The surface this nanobody comes to cover, on a PAS domain-containing protein from an unclassified Streptomyces, spans a stretch of helix, neighbouring strands and the loops around them, including part of the C-terminal tail.

Target sequence: MTDVPPARPTAPATADATTEPLGGCPASYAQDVLREAVEAVVVADRGGVIRAWNPSAARMFGYSAAEAVGRSVDLIVAQELRTAHWDGYRHAVSRGVMAEPGKLAAAPAVRKDGTRLSVEFHATLLHDDRGRVYGVAAVLREVTADAE

Starting nanobody: QVQLVESGGGLVQAGGSLRLSCAASGRDLNIPNSGWFRQAPGKEREIVGAIHFGFGGEYYADSVRGRVTISRDYAQNTVYLQMNSLKPEDTAVYYCAALVLVGDDERGKRVFHLYWGQGTQVTVSS

Co-folded model of the target and the binder:
């Protein structure tokens, strides 16, 4: 399932109903936004292999981009949640829709040093110019989660 | 303040079915995760299942997999646990739990609290 390269969108100038051009924005601004974002940004392909990992993800989870890119997202998924995570991942990718579009999700995650953290996140499906899902992007923040 | 109220417990014969409900009070609640737990006498509380794991998936403990289903009514802020093919070892007090957004801390970090219902007894006779 995890093919070598993700599908790339073709030229951004074509009119895709789901893709708006970055209005007047050079591509370097998009890269800079990801670099400077306080949120962790993790992008994985259809098979859950990490393809992008911004500096905030490196700080949050403790893996450098060089360590994380090419690895499974299992890298940060708590072991007890792996089955549920992969069931949801495969379902979203195969159906082309998220189960709860636009709603925050929350889950425990694991850092490189083995410590646990709680994260909230949005995930979105990435589509190529044919409307085919080629990846999943997650934007994550660390949260405090405690019992009353 | 959020309150969780379970209902639907009771006495049932082995092989039977029950549907538990958990209603959350409050308006415009942000509840990313909900789940069902149970505690039998002399045992620790254990997870039965949960909903909204990552991509909206469902998690079920191995001891109940294939016999229970969690579902959610977003309009009513209610989570259900459908239990089928019940066994005497399913006898327990069943609790619902919900992780609810309650605000931000001083640094702007989101704070979630885990709320618990008071529990509903399920007794499965042989």
């Amino acid at each position: 399932m995890t093919d070598v390269p993700p599908a790339r969108p073709t030229a951004p100038a074509t009119a895709d109903a789901t893709t708006e051009p970055l209005g007047g924005c050079p591509a370097s601004y998009a890269q800079d936004v990801l670099r400077e974002a306080v949120e962790a940004v993790v992008v994985a392909d259809r098979g859950g292999v990490i393809r992008a990992w911004n500096p905030s993800a490196a700080r949050m989870f403790g893996y450098s981009a060089a360590e994380a890119v090419g690895r499974s997202v299992d890298l940060i998924v708590a072991q007890e949640l792996r089955t549920a995570h992969w069931d949801g991942y495969r379902h979203a990718v195969s159906r082309g829709v998220m189960a709860e579009p636009g709603k925050l999700a929350a889950a425990p995650a694991v850092r490189k040093d083995g410590t646990r953290l709680s994260v909230e996140f949005h995930a979105t499906l990435l589509h190529d110019d044919r409307g085919r899902v080629y990846g999943v992007a997650a934007v994550l923040r660390e949260v405090t989660a405690d019992a009353e | 303040q959020v309150q969780l109220v379970e209902s639907g417990g009771g006495l049932v014969q082995a092989g039977g079915s029950l549907r538990l409900s958990c209603a959350a009070s409050g308006r415009d609640l942000n509840i990313p995760n909900s789940g069902w737990f149970r505690q039998a006498p002399g045992k620790e509380r254990e997870i039965v299942g949960a909903i909204h794991f990552g991509f909206g998936g469902e998690y079920y403990a191995d001891s109940v997999r294939g016999r229970v289903t969690i579902s959610r009514d977003y309009a009513q802020n209610t989570v259900y646990l459908q239990m089928n093919s019940l066994k005497p070892e399913d006898t327990a007090v069943y609790y619902c739990a919900a992780l609810v957004l309650v605000g931000d801390d001083e640094r702007g970090k989101r704070v979630f609290h885990l709320y618990w219902g008071q529990g509903t007894q399920v007794t499965v006779s042989s």

All structures and effects here are computed, so a prediction, not an assay, decides each outcome. Residues are numbered sequentially along each chain, not by an antibody scheme. Every change is in the binder, and each mutant is made from and compared with the baseline, the best design so far.

Q: Would Gly54→Ser/Lys109→His/Tyr115→Ser hurt how this binder sticks to the target?

A: Yes, it's predicted to hurt. Position 54 lies in CDR2 and the others in CDR3. Neither the starting design nor the mutant can be placed reliably on the target, so contacts cannot explain the drop. The starting design remains the baseline.

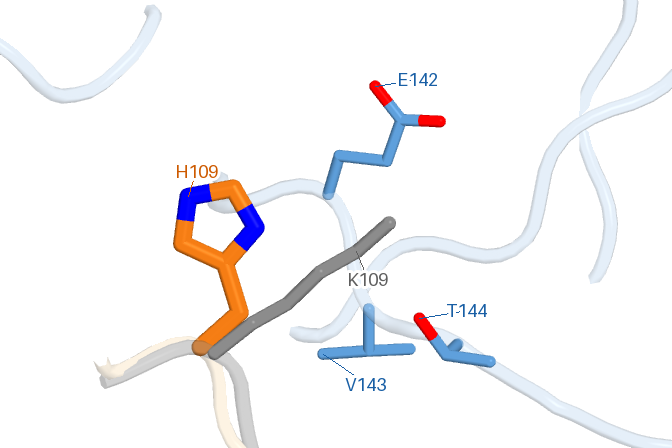
Lys109→His beside target Glu142, Val143 and Thr144, with the old side chain in gray, the new one in orange and target residues in blue. Each close-up shows one of several predicted models, with close polar atoms joined by dashes; only those that persist from model to model count as bonds in the text.

Q: Is the effect of Glu58→Thr/Phe112→Leu on predicted affinity enhancing, neutral or detrimental?

A: Enhancing. The binder now has a defined position. In CDR3, Leu112 rests against target Ala106 and Val143, and its backbone hydrogen-bonds to the backbone of target Thr144 and Asp146. In CDR2, Thr58 grazes target Ala84 and Asp87. Leucine may fit the nonpolar patch better than a ring, and removing glutamate may relieve repulsion from that aspartate, but neither change is tested alone. Both carry forward.

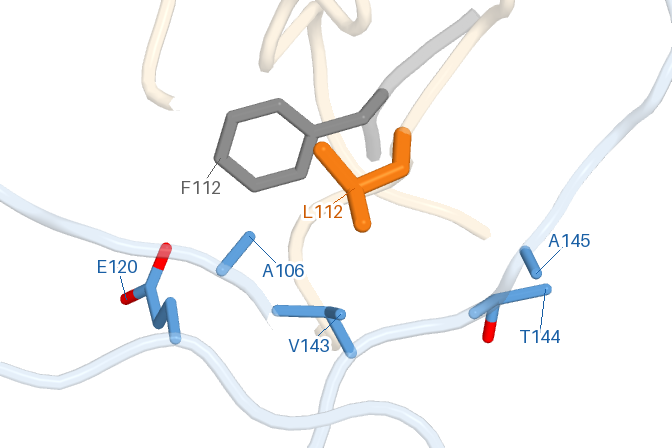
Phe112→Leu with target Ala106, Glu120, Val143 and Thr144.

Q: Is Pro32→Met/Leu114→Phe tolerated without loss of affinity?

A: No, a large loss is predicted. In the baseline, Pro32 of CDR1 sits against target Ala105 and Ala106, while Leu114 of CDR3 only brushes the target's last residues. The mutant has no dependable placement. A long methionine may not fit so close to the strand, though the phenylalanine could also be responsible.

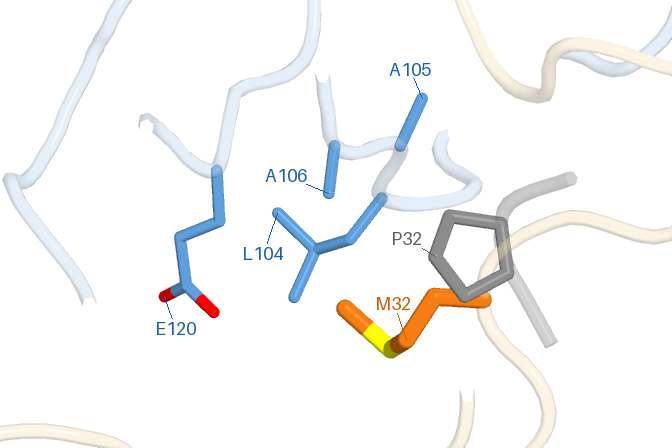
Pro32→Met with target Leu104, Ala105 and Ala106.

Q: Would Pro32→Ala/Gly54→Val/His113→Arg weaken the binder's hold?

A: No, it's actually predicted to help a great deal. Ala32 keeps the contact with target Ala106. Where Gly54 hardly met the surface, Val54 lies against target Lys103 and Ala105 and pairs its backbone with that of target Glu100. In CDR3, Arg113 retains histidine's contact with target Asp146, adds a salt bridge to it and reaches target Glu148, as suits a positive side chain beside an acidic tail.

Elsewhere, binder Asn30 and Thr58 gain hydrogen bonds and Phe55 gains packing, while binder Asn33 and Asp105 lose hydrogen bonds and Phe53 loosens from target Glu100. The credit cannot be divided, and all three changes join the baseline.

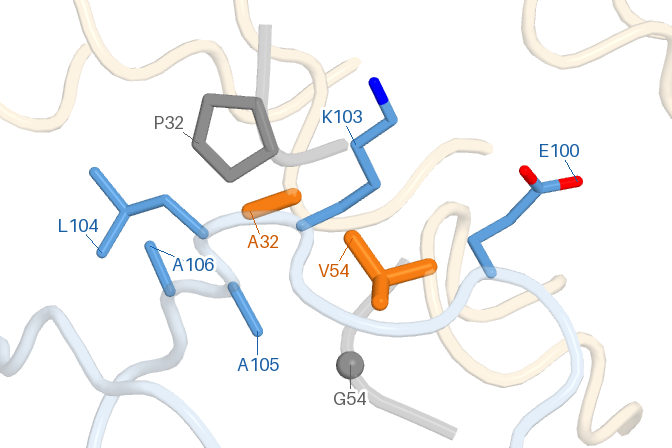
Gly54→Val and Pro32→Ala with target Glu100, Lys103, Ala105 and Ala106.

Q: How should Phe53→Pro/Phe55→Val/Leu99→Thr be classified: enhancing, neutral or detrimental?

A: Strongly detrimental to predicted affinity. Phe55 of CDR2 occupies a hydrophobic patch formed by target Met98, Ala105, Phe121 and Ala123, whereas the smaller Val55 meets only target Gly88. In CDR3, Thr99 gives up leucine's contact with target Pro108. Pro53 sits more closely against target Glu100 and Ala105 than Phe53 does, but such gains apparently cannot offset the losses, which include the salt bridge from binder Arg72 to target Glu100.

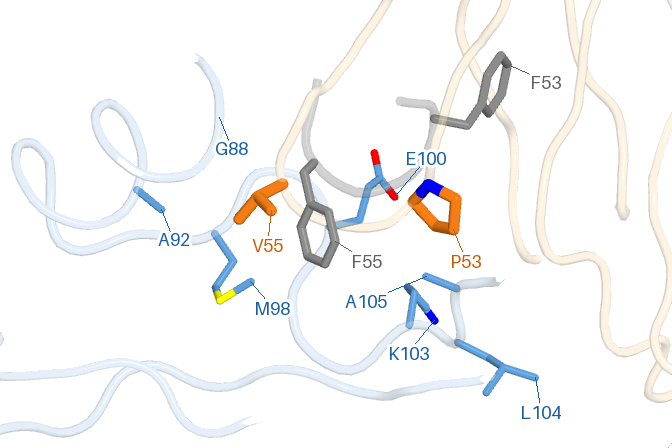
Phe55→Val and Phe53→Pro with target Gly88, Met98, Glu100 and Ala105.

Q: Can the binder take Asn33→Ala/Glu106→Arg without losing affinity?

A: No, predicted affinity falls sharply. Asn33 of CDR1 only skims target Leu81 and Ala106, and Glu106 of CDR3 has no consistent partner, yet the mutant's placement becomes uncertain. These sparse contacts do not explain the result.

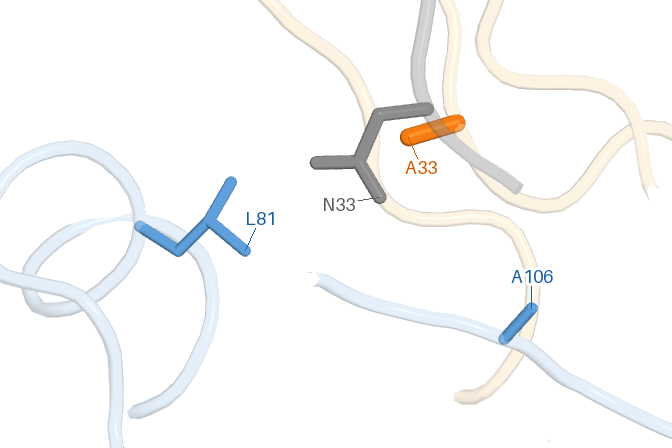
Asn33→Ala with target Leu81 and Ala106.

Q: Would Phe53→Leu/Gly57→Ser/Tyr115→Arg hurt binding?

A: Yes, it's predicted to hurt badly. In the baseline, Phe53 grazes target Glu100, Gly57 of CDR2 lies lightly along the target helix at Ala84, Asp87 and Gly88, and Tyr115 makes no lasting contact. The mutant finds no reliable position. A side chain at 57 may crowd the helix or strain the loop, but that change is not isolated.

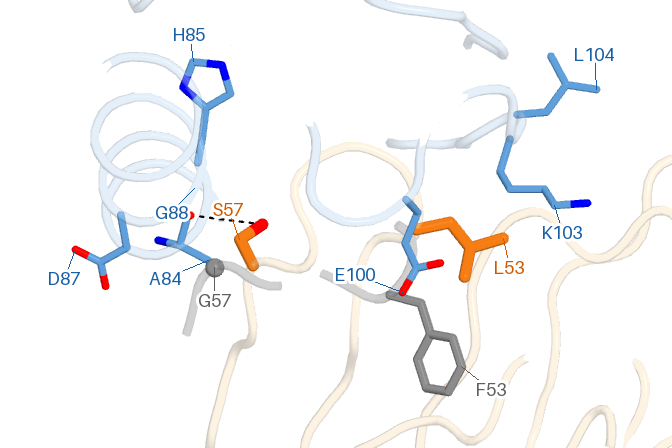
Gly57→Ser and Phe53→Leu with target Ala84, Asp87, Gly88 and Glu100.

Q: Is Thr58→Gly/Leu99→Pro/Arg110→Lys enhancing, neutral or detrimental for modelled affinity?

A: Detrimental, by a wide margin. Thr58 hydrogen-bonds to target Asp87 through both backbone and side chain, Leu99 leans on target Pro108, and Arg110 of CDR3 forms a salt bridge with target Glu120 and a backbone bond with target Thr144. Glycine removes the hydroxyl, proline constrains the backbone, and lysine keeps the charge with less reach. Any of these could explain why the mutant has no clear binding position.

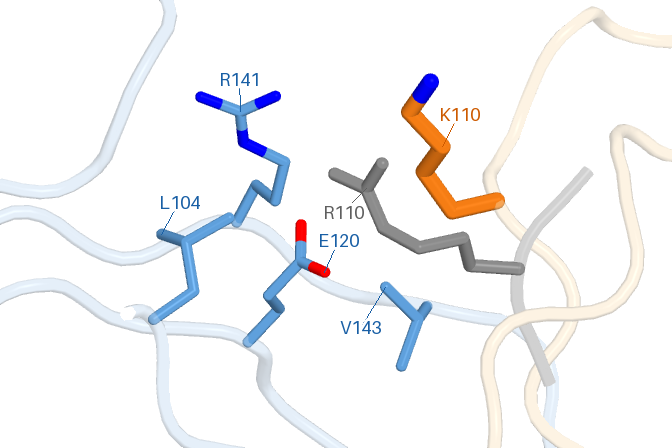
Arg110→Lys with target Leu104, Glu120, Arg141 and Val143.

Q: Is Phe55→Glu/Tyr59→Asn/Val111→Ile tolerated without loss of affinity?

A: No, the expected loss is large. The mutant cannot be placed with confidence. Glutamate brings a charge to the hydrophobic patch that Phe55 fills, which is probably costly. The contacts of Tyr59 in CDR2 with target Thr83, and of Val111 in CDR3 with target Thr144 and Asp146, are also at stake.

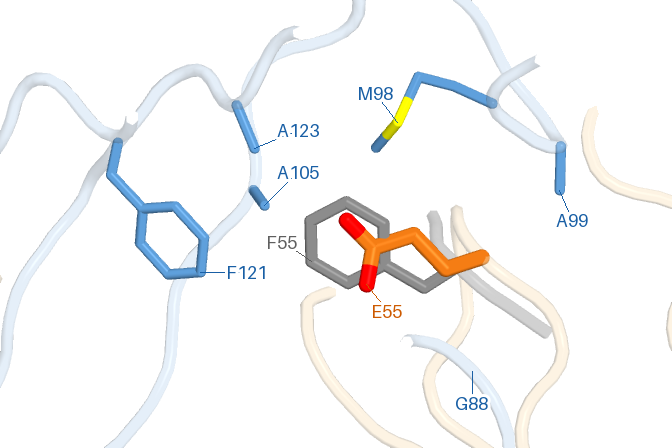
Phe55→Glu, with the mutant laid onto the baseline's pose, beside target Met98, Ala105, Phe121 and Ala123.

Q: Would Ala32→Thr/Leu101→Val hurt how the binder sticks?

A: Yes, it's predicted to hurt severely. Ala32 sits against target Ala106, and Leu101 of CDR3 bridges target Leu104, Ala106 and Val143. The mutant has no trustworthy placement. Branched threonine may crowd the first site, while valine may be too short to span the second.

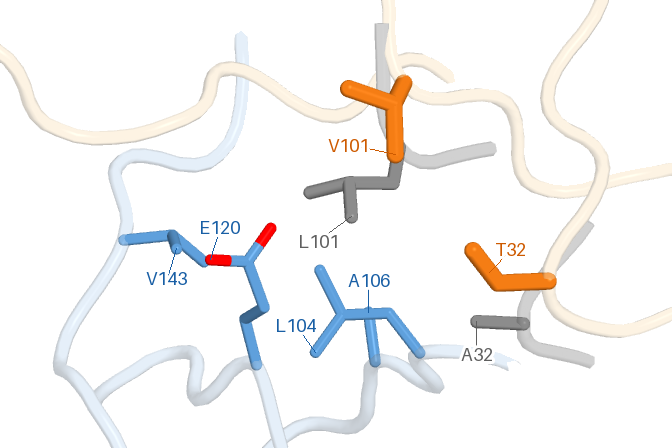
Leu101→Val and Ala32→Thr with target Leu104, Ala106, Glu120 and Val143.

Q: Which describes Arg110→Lys/Leu112→Asp: enhancing, neutral or detrimental?

A: Detrimental, with a steep fall in computed affinity. In this baseline Leu112 lies against target Ala107 and Ser118, and Arg110 pairs with target Glu120. Aspartate would replace nonpolar packing with a negative charge near an acidic region, and lysine may make a poorer salt bridge. The mutant's position is too uncertain to tell which matters more.

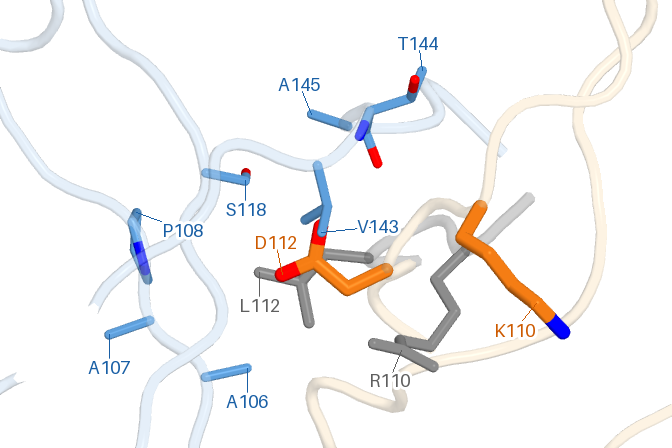
Leu112→Asp and Arg110→Lys, with the mutant laid onto the baseline's pose, beside target Ala107, Ser118, Val143 and Thr144.

Q: Is Asp28→Ile/Asn30→Ser tolerated without loss of affinity?

A: Yes, and predicted affinity even improves. Both positions are in CDR1. Residue 28 has no regular target contact before or after, and Ser30 keeps the hydrogen bond that asparagine makes to the backbone of target Leu104. The gains appear elsewhere: binder Asn33 settles against target Leu81, binder His52 bonds to the backbone of target Ala106, and binder Arg110 adds packing against target Glu120. The loops may simply seat better, though the local contacts do not show why. Both changes carry forward.

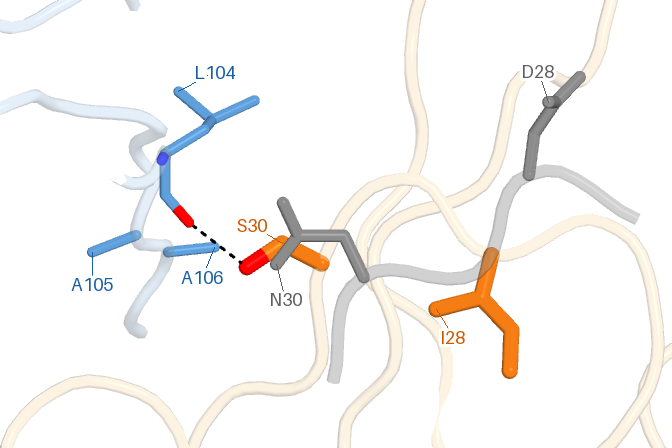
Asn30→Ser and Asp28→Ile with target Leu104, Ala105 and Ala106.

Q: Would Leu29→Ile/Phe55→Lys weaken binding?

A: Yes, it's predicted to weaken it greatly. Lys55 keeps none of phenylalanine's contacts, which suggests that the hydrophobic patch suits a positive charge no better than a negative one. In CDR1, Ile29 loses leucine's faint touch on target Leu104. Binder Leu101 also comes away from target Leu104 and Ala106.

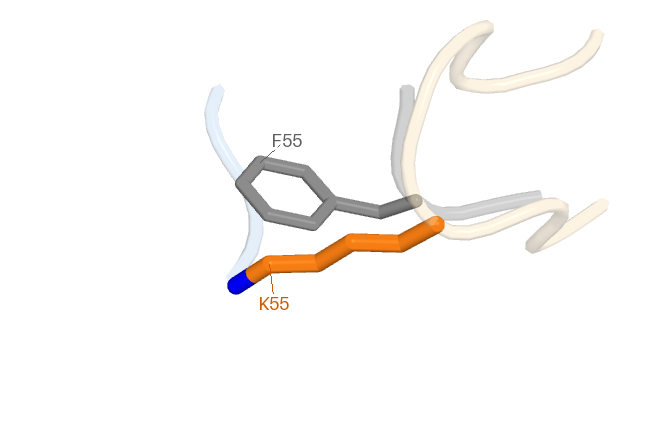
Phe55→Lys, with the baseline binder laid onto the mutant's pose and no target residue close enough to draw.

Q: Is the predicted effect of Gly57→Leu/Leu112→Gln on affinity enhancing, neutral or detrimental?

A: Heavily detrimental. Leucine adds bulk where Gly57 skirts the target helix, and glutamine puts a polar amide where Leu112 meets target Ala107 and Ser118. No reliable arrangement emerges for the mutant. Crowding at 57 and polarity at 112 both fit the earlier mutants, but cannot be separated here.

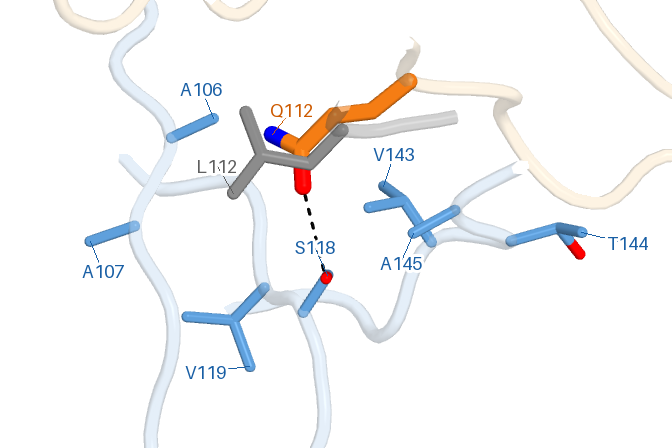
Leu112→Gln with target Ala106, Ala107, Ser118 and Val143.

Q: Can the binder take Phe55→Leu/Tyr59→Phe/Leu112→Tyr without losing affinity?

A: No, much of the predicted affinity is lost. The binder shifts on the target. Leu55 only brushes target Gly88, Met98 and Ala99, so being hydrophobic may not suffice there, and Phe59, lacking the hydroxyl, loosens from target Thr83. Tyr112 keeps the backbone bonds to the tail and hydrogen-bonds to target Glu120, but trades target Ala107 and Ser118 for Ala106, Val143 and Ala145. Binder Asn33, Leu99 and Leu101 all lose packing, which the new contacts seem unable to repay.

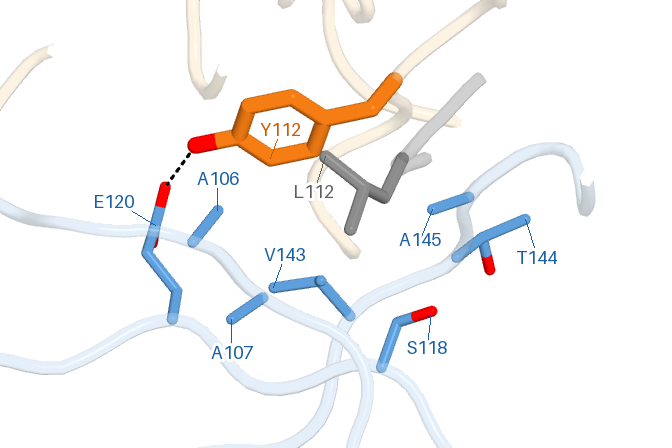
Leu112→Tyr with target Ala106, Ala107, Ser118, Glu120 and Val143.

Q: Would Val54→Ala/Thr58→Pro hurt how this binder sticks to the target?

A: Yes, it's predicted to hurt a lot. Val54 presses on target Ala105, which the shorter alanine scarcely reaches. Proline has neither threonine's hydroxyl nor a backbone NH, and the hydrogen bonds to target Asp87 disappear. The binder shifts, with Phe55 leaving target Ala105 and meeting target His85. Either change could drive the loss.

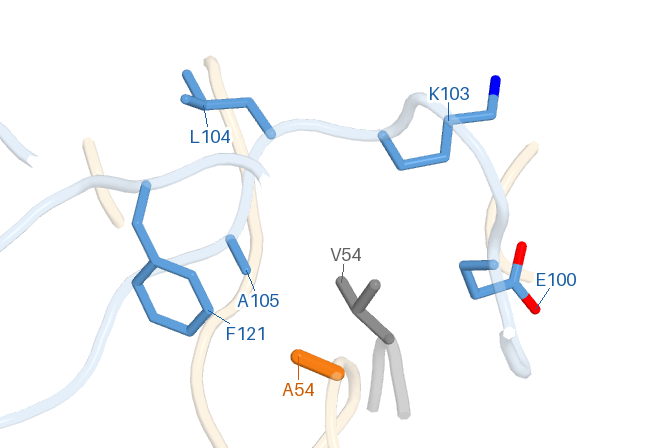
Val54→Ala with target Glu100, Lys103, Ala105 and Phe121.

The best design overall carries Asp28→Ile/Asn30→Ser/Pro32→Ala/Gly54→Val/Glu58→Thr/Phe112→Leu/His113→Arg. It is predicted to bind far better than the start, with a confidently modelled interface.

Final nanobody: QVQLVESGGGLVQAGGSLRLSCAASGRILSIANSGWFRQAPGKEREIVGAIHFVFGGTYYADSVRGRVTISRDYAQNTVYLQMNSLKPEDTAVYYCAALVLVGDDERGKRVLRLYWGQGTQVTVSS

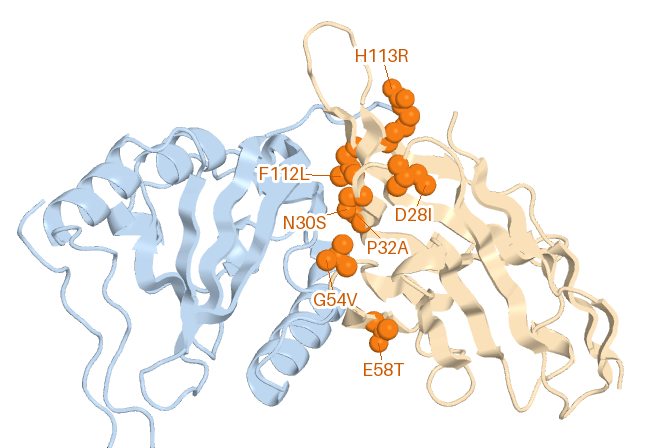
The whole final complex, with the target in pale blue, the binder in pale orange and side chains that differ from the start as orange spheres.

Because every mutant combines changes, the preferences of single positions are inferences. In CDR2, the predictions favor aromatic Phe55 on the patch formed by target Met98, Ala105, Phe121 and Ala123, with a compact hydrophobic Val54 beside it. Along the target helix they favor Gly57, a hydrogen-bonding Thr58 facing target Asp87, and Tyr59. In CDR1, they favor a small Ala32 and a polar Ser30 that bonds to the target backbone.

In CDR3, they favor leucines at 99, 101 and 112 against the target strands, backbone pairing with the tail, and arginines at 110 and 113 opposite target Glu120 and Asp146. Framework Arg72 likewise answers target Glu100. The predictions argue against charged or smaller residues at binder position 55, any side chain at 57, polar or aromatic residues at 112, added bulk at 32, and giving up the hydroxyl at 58 or the reach of Leu99, Leu101 and Arg110.